Editing a minibinder against a DUF371 protein

A tyrosine in a loop was the most distinctive residue of the site, offering a binder both an aromatic ring to lean on and a hydroxyl for hydrogen bonding. It belonged to the target, a DUF371 domain-containing protein from Halopiger, whose site also held many charged and polar side chains. Nothing was measured in a laboratory: structures and outcomes alike were computed.

Target sequence: MEEIIHARGHENVSAEHASTFEVTTDDYLTPAGDCILAIEADRAPADFDPDFIAACQDREATITFEIEADGHRDSVVGRGDPDLEFTNERSAVGRTSEYVDDRTIMNGAAFAAEGFDRELVEALADGAEATVTITVE

Starting minibinder, 77 residues: GENLKGYSNKQLIAVLYKLFDEASKFESDEEFVARFRDILKRMPGKYFKKYAPLLDGASEPNASSVADKLIDELEAQ

The two are predicted to dock like this:
Amino acid sequence: MEEIIHARGHENVSAEHASTFEVTTDDYLTPAGDCILAIEADRAPADFDPDFIAACQDREATITFEIEADGHRDSVVGRGDPDLEFTNERSAVGRTSEYVDDRTIMNGAAFAAEGFDRELVEALADGAEATVTITVE
Amino acid sequence: GENLKGYSNKQLIAVLYKLFDEASKFESDEEFVARFRDILKRMPGKYFKKYAPLLDGASEPNASSVADKLIDELEAQ
Repeated sequence: MEEIIHARGHENVSAEHASTFEVTTDDYLTPAGDCILAIEADRAPADFDPDFIAACQDREATITFEIEADGHRDSVVGRGDPDLEFTNERSAVGRTSEYVDDRTIMNGAAFAAEGFDRELVEALADGAEATVTITVE
Repeated sequence: GENLKGYSNKQLIAVLYKLFDEASKFESDEEFVARFRDILKRMPGKYFKKYAPLLDGASEPNASSVADKLIDELEAQ
């Protein structure tokens, strides 16, 4: 099962955060937001299909976050959790920790923003359009 | 507010997670930022000096990134 988000990069994308990564519906990014990979997302966790959400609400679920921009792509694998909510209307956040809030789409991620391919990050920093694909199995 | 300078790092992390748990109940980004800035004012001054300037002009997603960064620092000590 998968969910797709269309978004874009921004000149302030750095992807240097060690424990989280994020895609947001905001149309604005400051250098402080170093977990944010893409902005102007057309969907948030609250927009996802209920069957997709239910599949993610399982500790045994494997969740993959893929982002592609300007022909560069990378992905990270994390886990589902019964406590995932998918109720946030603004931001989707992946975490290397086990913490969960209403923004969290996976926890136990293998890496965070700093782990994404630097050519991909450079494309996002140039403002490229981005496609995010979140897959649960 | 409560003085946090005597708190352990684990206790400070719990305060920051409570901020996240309450974030959806705030009426605006400015309320989230004000609450986080207030937490920083009550922490040891090195954290206020390092992190408070990053909140200028921040939306809630940007400020949340800053709060997560502070949590990482507290966990690393």

In the starting model, binder helix 1 met that tyrosine, the target's Tyr99, and Asp29 in binder helix 2 paired with the target's Arg90. Helix 4 and the loop before it made the remaining contacts. Each candidate was made from, and compared with, the best design so far, called the parent.

The first candidate carried Pro61Asn, near the start of helix 4, where the proline rested against the target's Asp26 and Arg90. With this edit, the predicted verdict was impairment, and the parent stayed. The candidate could not be placed reliably on the target. Losing the ring's packing or rigidity may have mattered, although that would not make proline the only suitable residue.

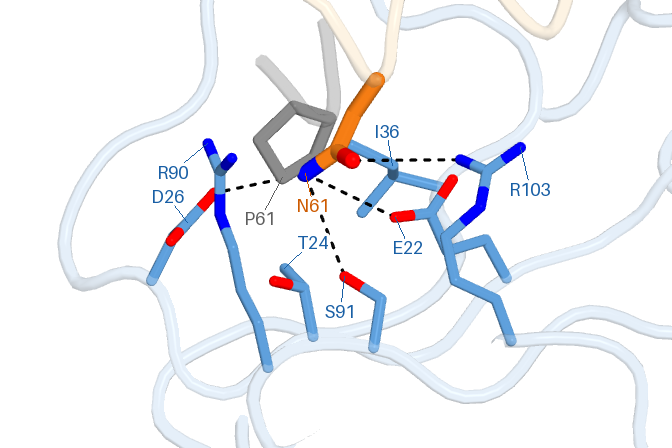
Pro61Asn, with the old side chain gray, the new one orange, and target residues including Asp26, Arg90 and Ser91 blue. The close-ups each come from a single predicted structure, whose polar contacts are dashed; the discussion ignores those that don't recur across predictions.

Phe20Leu changed a helix 1 residue that lay against the target's Tyr99. Once the binder took on this edit, its predicted engagement was enhanced, and the candidate became the parent. Leucine kept the packing, while the binder's Tyr17 and Asp21 gained backbone hydrogen bonds to that tyrosine and its Ser24 bonded to the target's Asp102. The smaller hydrophobic side chain probably let the helix settle closer.

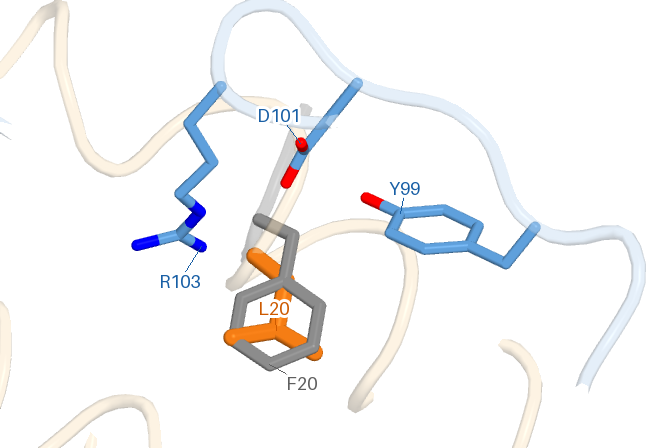
Phe20Leu beside the target's Tyr99, Asp101 and Arg103.

Ser24Lys replaced the helix 1 serine that now bonded to the target's Asp102. Modelled binding dropped, and the edit was discarded. Lysine formed a salt bridge with the aspartate, but the binder's Asp21 lost its backbone bond to the target's Tyr99. Accommodating the long side chain may have cost more than the charge pair returned.

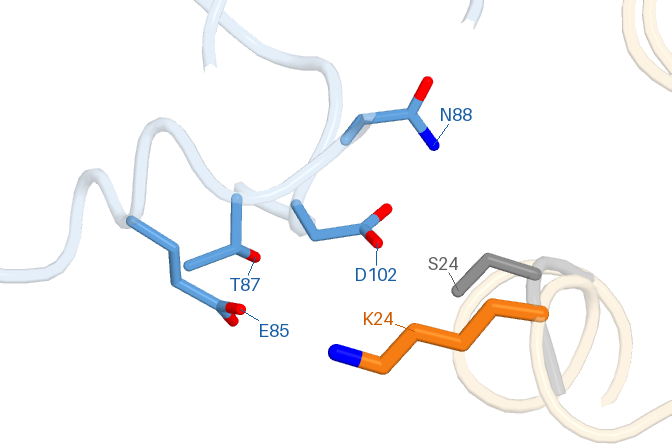
Ser24Lys with the target's Glu85, Thr87, Asn88 and Asp102.

Glu60Arg reversed the charge of a helix 4 residue salt-bridged to the target's Arg103. The computed verdict was essentially no change, so the parent stayed. The new arginine sat near the like-charged target Arg90, and the binder lost both the Asp21 backbone bond to target Tyr99 and the Ser64 bond to target Arg103. However, the binder's Asp68 now paired with Arg103, which perhaps compensated.

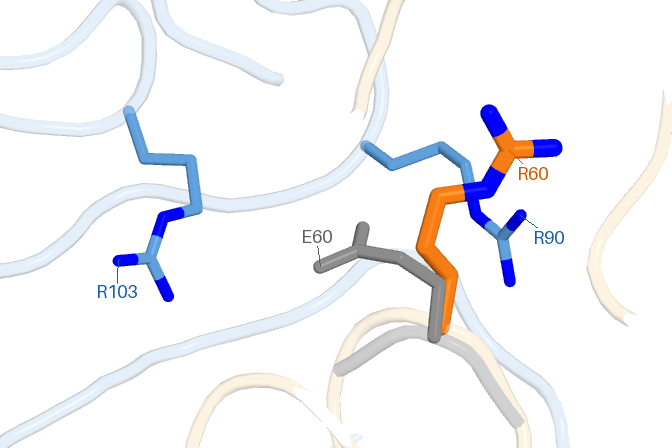
Glu60Arg with the target's Arg90 and Arg103.

Pro61Phe + Ser65Ala altered helix 4 twice. The proline had touched the target's Asp26 and Arg90, while the serine had lain against the target's Gly33 and hydrogen bonded to its Asp34 and, through the binder backbone, its His17. Predicted engagement was greatly impaired, and neither edit was kept. No dependable bound arrangement emerged. Crowding by the phenyl ring and loss of the serine hydroxyl were both plausible causes, and could not be separated.

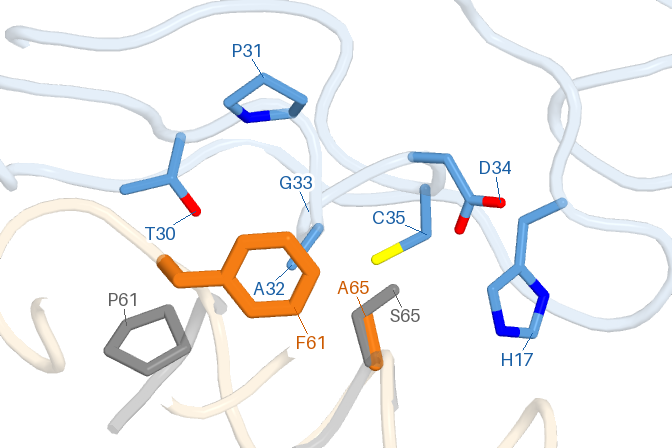
Pro61Phe + Ser65Ala laid onto the parent's pose, with the target's His17 and Thr30 through Cys35.

Lys69Arg exchanged one basic residue for another in helix 4, where lysine formed a salt bridge with the target's Asp34. Binding rose in the prediction, and this candidate became the parent. Arginine kept the bridge and added hydrogen bonds to the backbone of the target's Ala32 and, through its own backbone, to the target's His17. Its broad guanidinium group probably suited a loop offering both a carboxylate and backbone carbonyls.

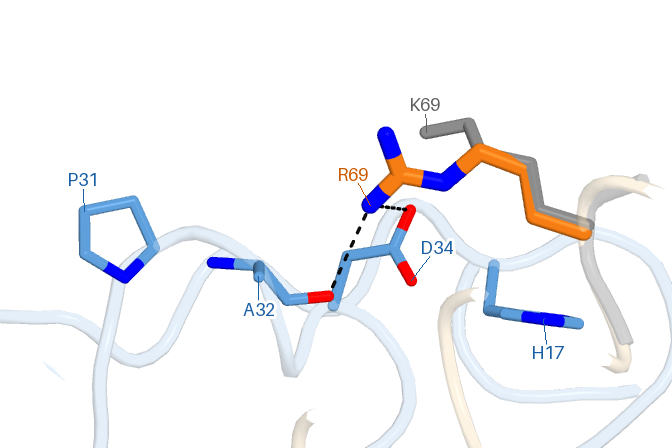
Lys69Arg with the target's His17, Pro31, Ala32 and Asp34.

Ser64Thr added a methyl group to a helix 4 residue hydrogen bonded to the target's Arg103. The predicted verdict was severe impairment, and serine stayed. Threonine kept the bond and also pressed against the arginine, but the binder's Glu60 lost its bridge to that residue, and Asp21 its backbone bond to the target's Tyr99. Branching next to the backbone, which helices accommodate poorly, may have disturbed the fit.

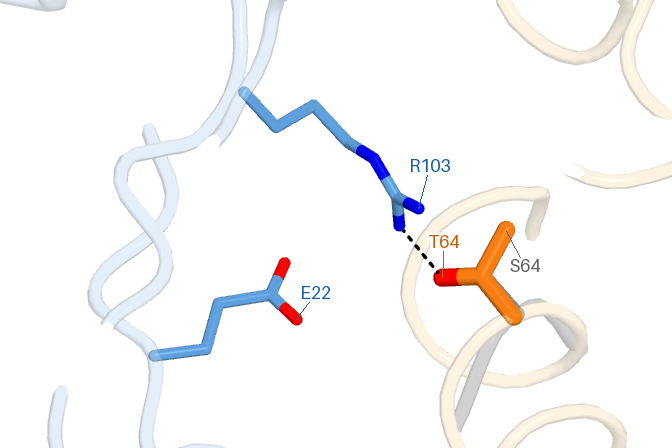
Ser64Thr with the target's Glu22 and Arg103.

Val66Ala trimmed a helix 4 side chain that only grazed the target's Ala32. With alanine there, engagement was expected to be far weaker, and the edit was dropped. Alanine made no consistent target contact, and the binder's Asp21 lost a hydrogen bond to the target's Tyr99. Valine may have supported the binder's own packing, since its slight target contact hardly explained so large an effect.

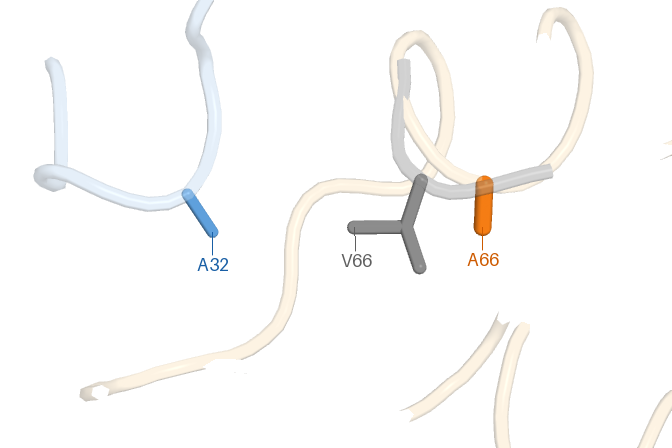
Val66Ala beside the target's Ala32.

Glu60Asp shortened the binder side chain paired with the target's Arg103 while keeping its charge. Modelled binding fell sharply, and the parent stayed. The complex was too uncertain for contacts to be read. Because arginine had been tolerated here, a lost salt bridge was an unlikely explanation; a carboxylate held close to the backbone may instead have upset the local geometry.

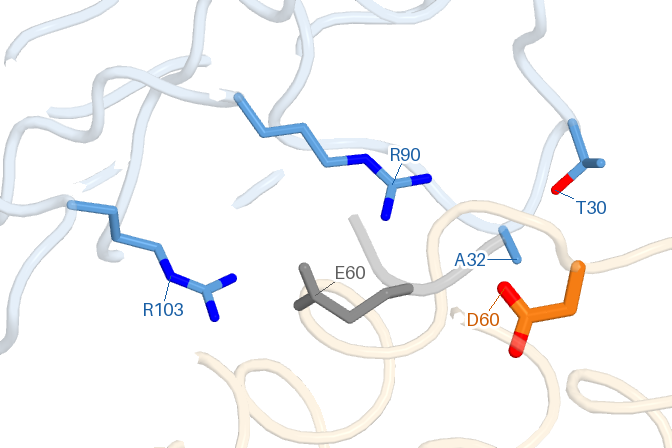
Glu60Asp laid onto the parent's pose, with the target's Thr30, Ala32, Arg90 and Arg103.

Pro61Ser + Asn62Gln changed neighbors in helix 4. The proline had rested on the target's Asp26 and Arg90, and the asparagine had both touched and hydrogen bonded to the target's Thr30 and Gly33. The computed verdict was improvement, and both edits passed into the parent. Serine bonded to the target's strand residues Glu22 and Ser91. Glutamine still bonded to Thr30 and touched Gly33, and now also reached the target's Leu29 and bonded to its Tyr28 backbone. The binder's Glu60 switched from target Arg103 to Arg90, Ser64 released target Arg103, and Ser65 no longer lay against target Gly33. A small hydroxyl and a longer amide apparently suited this polar patch, but neither edit could be credited alone.

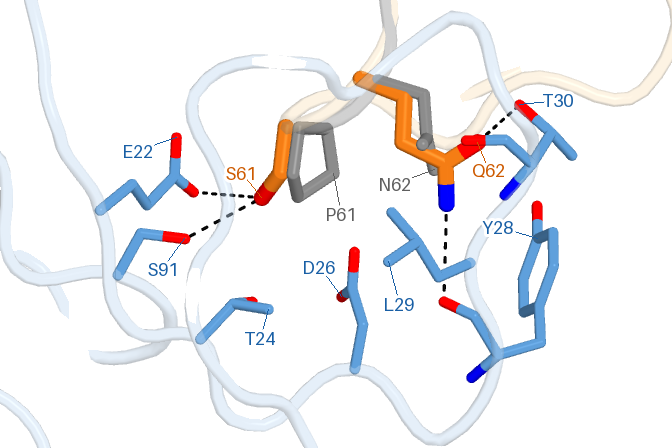
Pro61Ser + Asn62Gln with target residues including Glu22, Tyr28, Leu29, Thr30 and Ser91.

Arg69Tyr put an aromatic ring where the binder's arginine engaged the target's His17, Ala32 and Asp34. Predicted engagement was badly impaired, and arginine was retained. Tyrosine kept the backbone bond to His17 and leaned on that residue, but gave up the Ala32 bond and the Asp34 bridge. The binder's Leu20 and Gln62 also lost their packing against target Tyr99 and Gly33, respectively. The position appeared to need a positive charge.

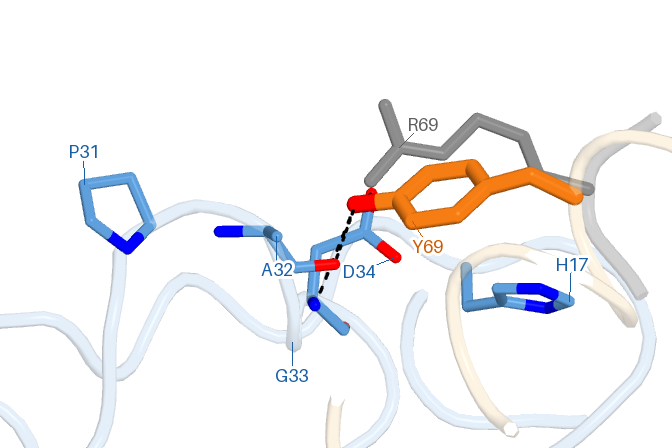
Arg69Tyr with the target's His17 and Pro31 through Asp34.

Tyr17Phe removed the hydroxyl from a helix 1 ring lying against the target's Tyr99. Binding dropped in the model, and the parent stayed. Phenylalanine touched the same tyrosine, so the contacts did not explain the loss.

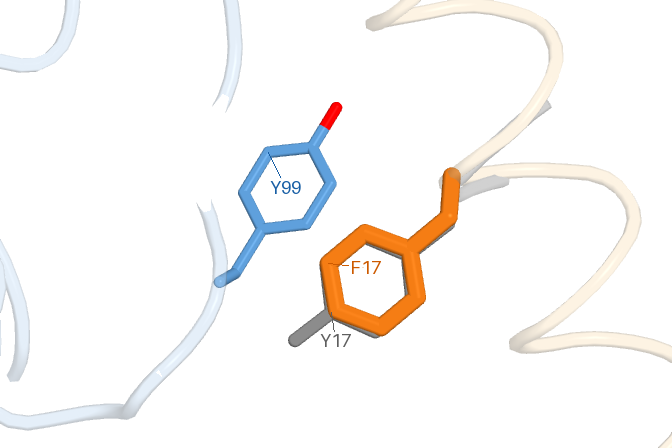
Tyr17Phe beside the target's Tyr99.

Leu20Phe restored the binder's original ring where leucine met the target's Tyr99. The predicted verdict was impairment, and leucine stayed. Phenylalanine still touched the tyrosine, and the binder gained contacts from Ser64 to target Arg103 and from Ser65 to target Gly33 and Asp34. Yet Ser24 lost target Asp102, and Glu60 lost target Arg90. Leucine had now been favored in two backgrounds, each time with the Ser24 bond, supporting the idea that it seated helix 1 better.

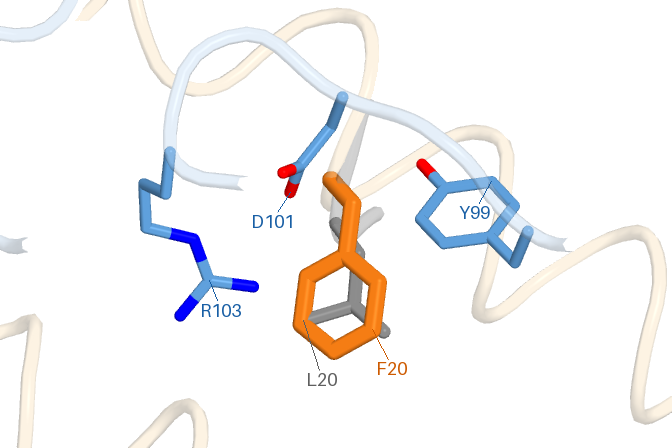
Leu20Phe with the target's Tyr99, Asp101 and Arg103.

Tyr17Arg + Ala58Gly replaced a binder ring resting on the target's Tyr99 and a loop alanine that brushed the target's Tyr28. With both edits, engagement was expected to weaken, and neither was kept. Arginine lay against Tyr99 and made a backbone bond to it, glycine lightly touched the target's Tyr28 and Thr30, and the binder's Ser61 lost its bond to the target's Glu22. The missing ring, a looser loop, or both could have been responsible.

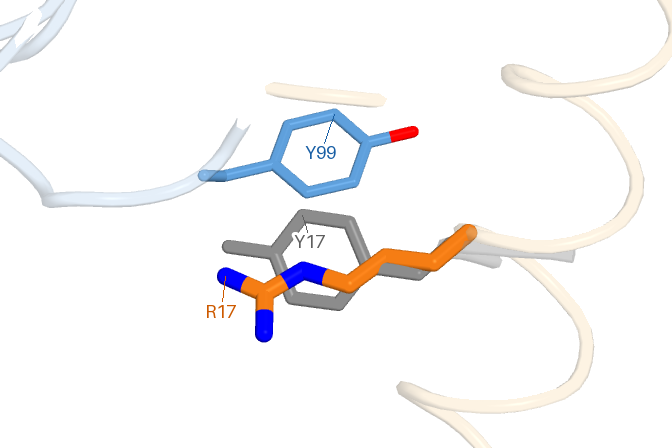
Tyr17Arg beside the target's Tyr99.

Val66Thr placed a polar side chain of similar shape where the binder's valine skimmed the target's Ala32. Computed binding declined, and valine stayed. Threonine made the same faint contact. Together with the alanine result, this suggested that both bulk and hydrophobicity mattered, perhaps within the binder itself.

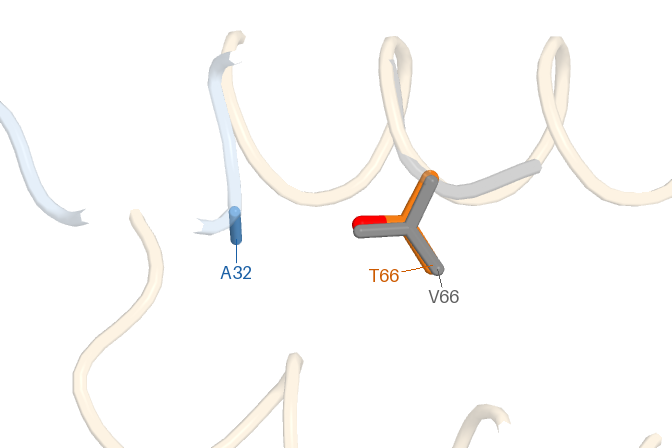
Val66Thr beside the target's Ala32.

Glu60Thr removed the charge from the binder glutamate, by now paired with the target's Arg90. The predicted verdict was little or no change, and the parent was kept. Threonine scarcely reached the arginine, implying that this salt bridge contributed little overall.

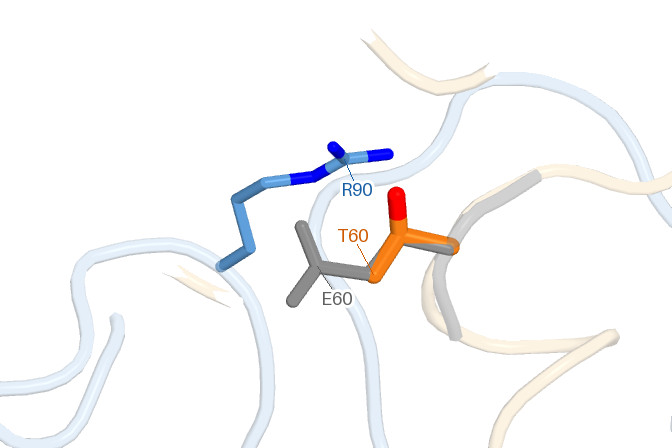
Glu60Thr beside the target's Arg90.

The best design therefore carried Phe20Leu + Pro61Ser + Asn62Gln + Lys69Arg. Its predicted binding was far better than that of the starting design, and its interface was modelled with confidence.

Final sequence: GENLKGYSNKQLIAVLYKLLDEASKFESDEEFVARFRDILKRMPGKYFKKYAPLLDGASESQASSVADRLIDELEAQ

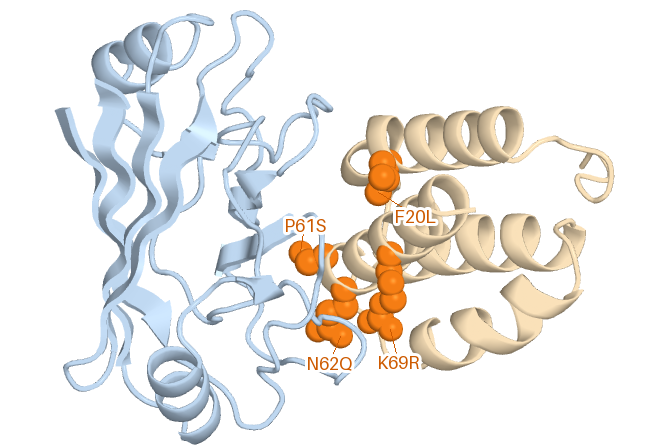
The whole final complex, with the target pale blue, the binder pale orange, and side chains that differ from the start as orange spheres.

The predictions favored a binder that held the target's Tyr99 loop with helix 1 and met the polar remainder of the site mainly with helix 4. In helix 1, that meant tyrosine at 17, leucine rather than phenylalanine at 20, Asp21 bonded to the target's Tyr99, and a small serine at 24 facing the target's Asp102. In helix 4, it meant serine at 61 together with glutamine at 62, unbranched serine at 64, hydrophobic valine at 66, and arginine at 69 for the target's Asp34 and Ala32. The binder's Asp29, Gly57, Ser59, Ser65, Asp68 and Asp72 also made contacts, but their individual worth was untested. Position 60 tolerated arginine or threonine in place of glutamate.

The predictions most strongly disfavored aspartate at 60, threonine at 64, alanine at 66, tyrosine at 69, and phenylalanine at 61 combined with alanine at 65. Several of these were chemically modest edits, so the modelled site seemed to demand side chains of the proper length and shape as well as a suitable charge.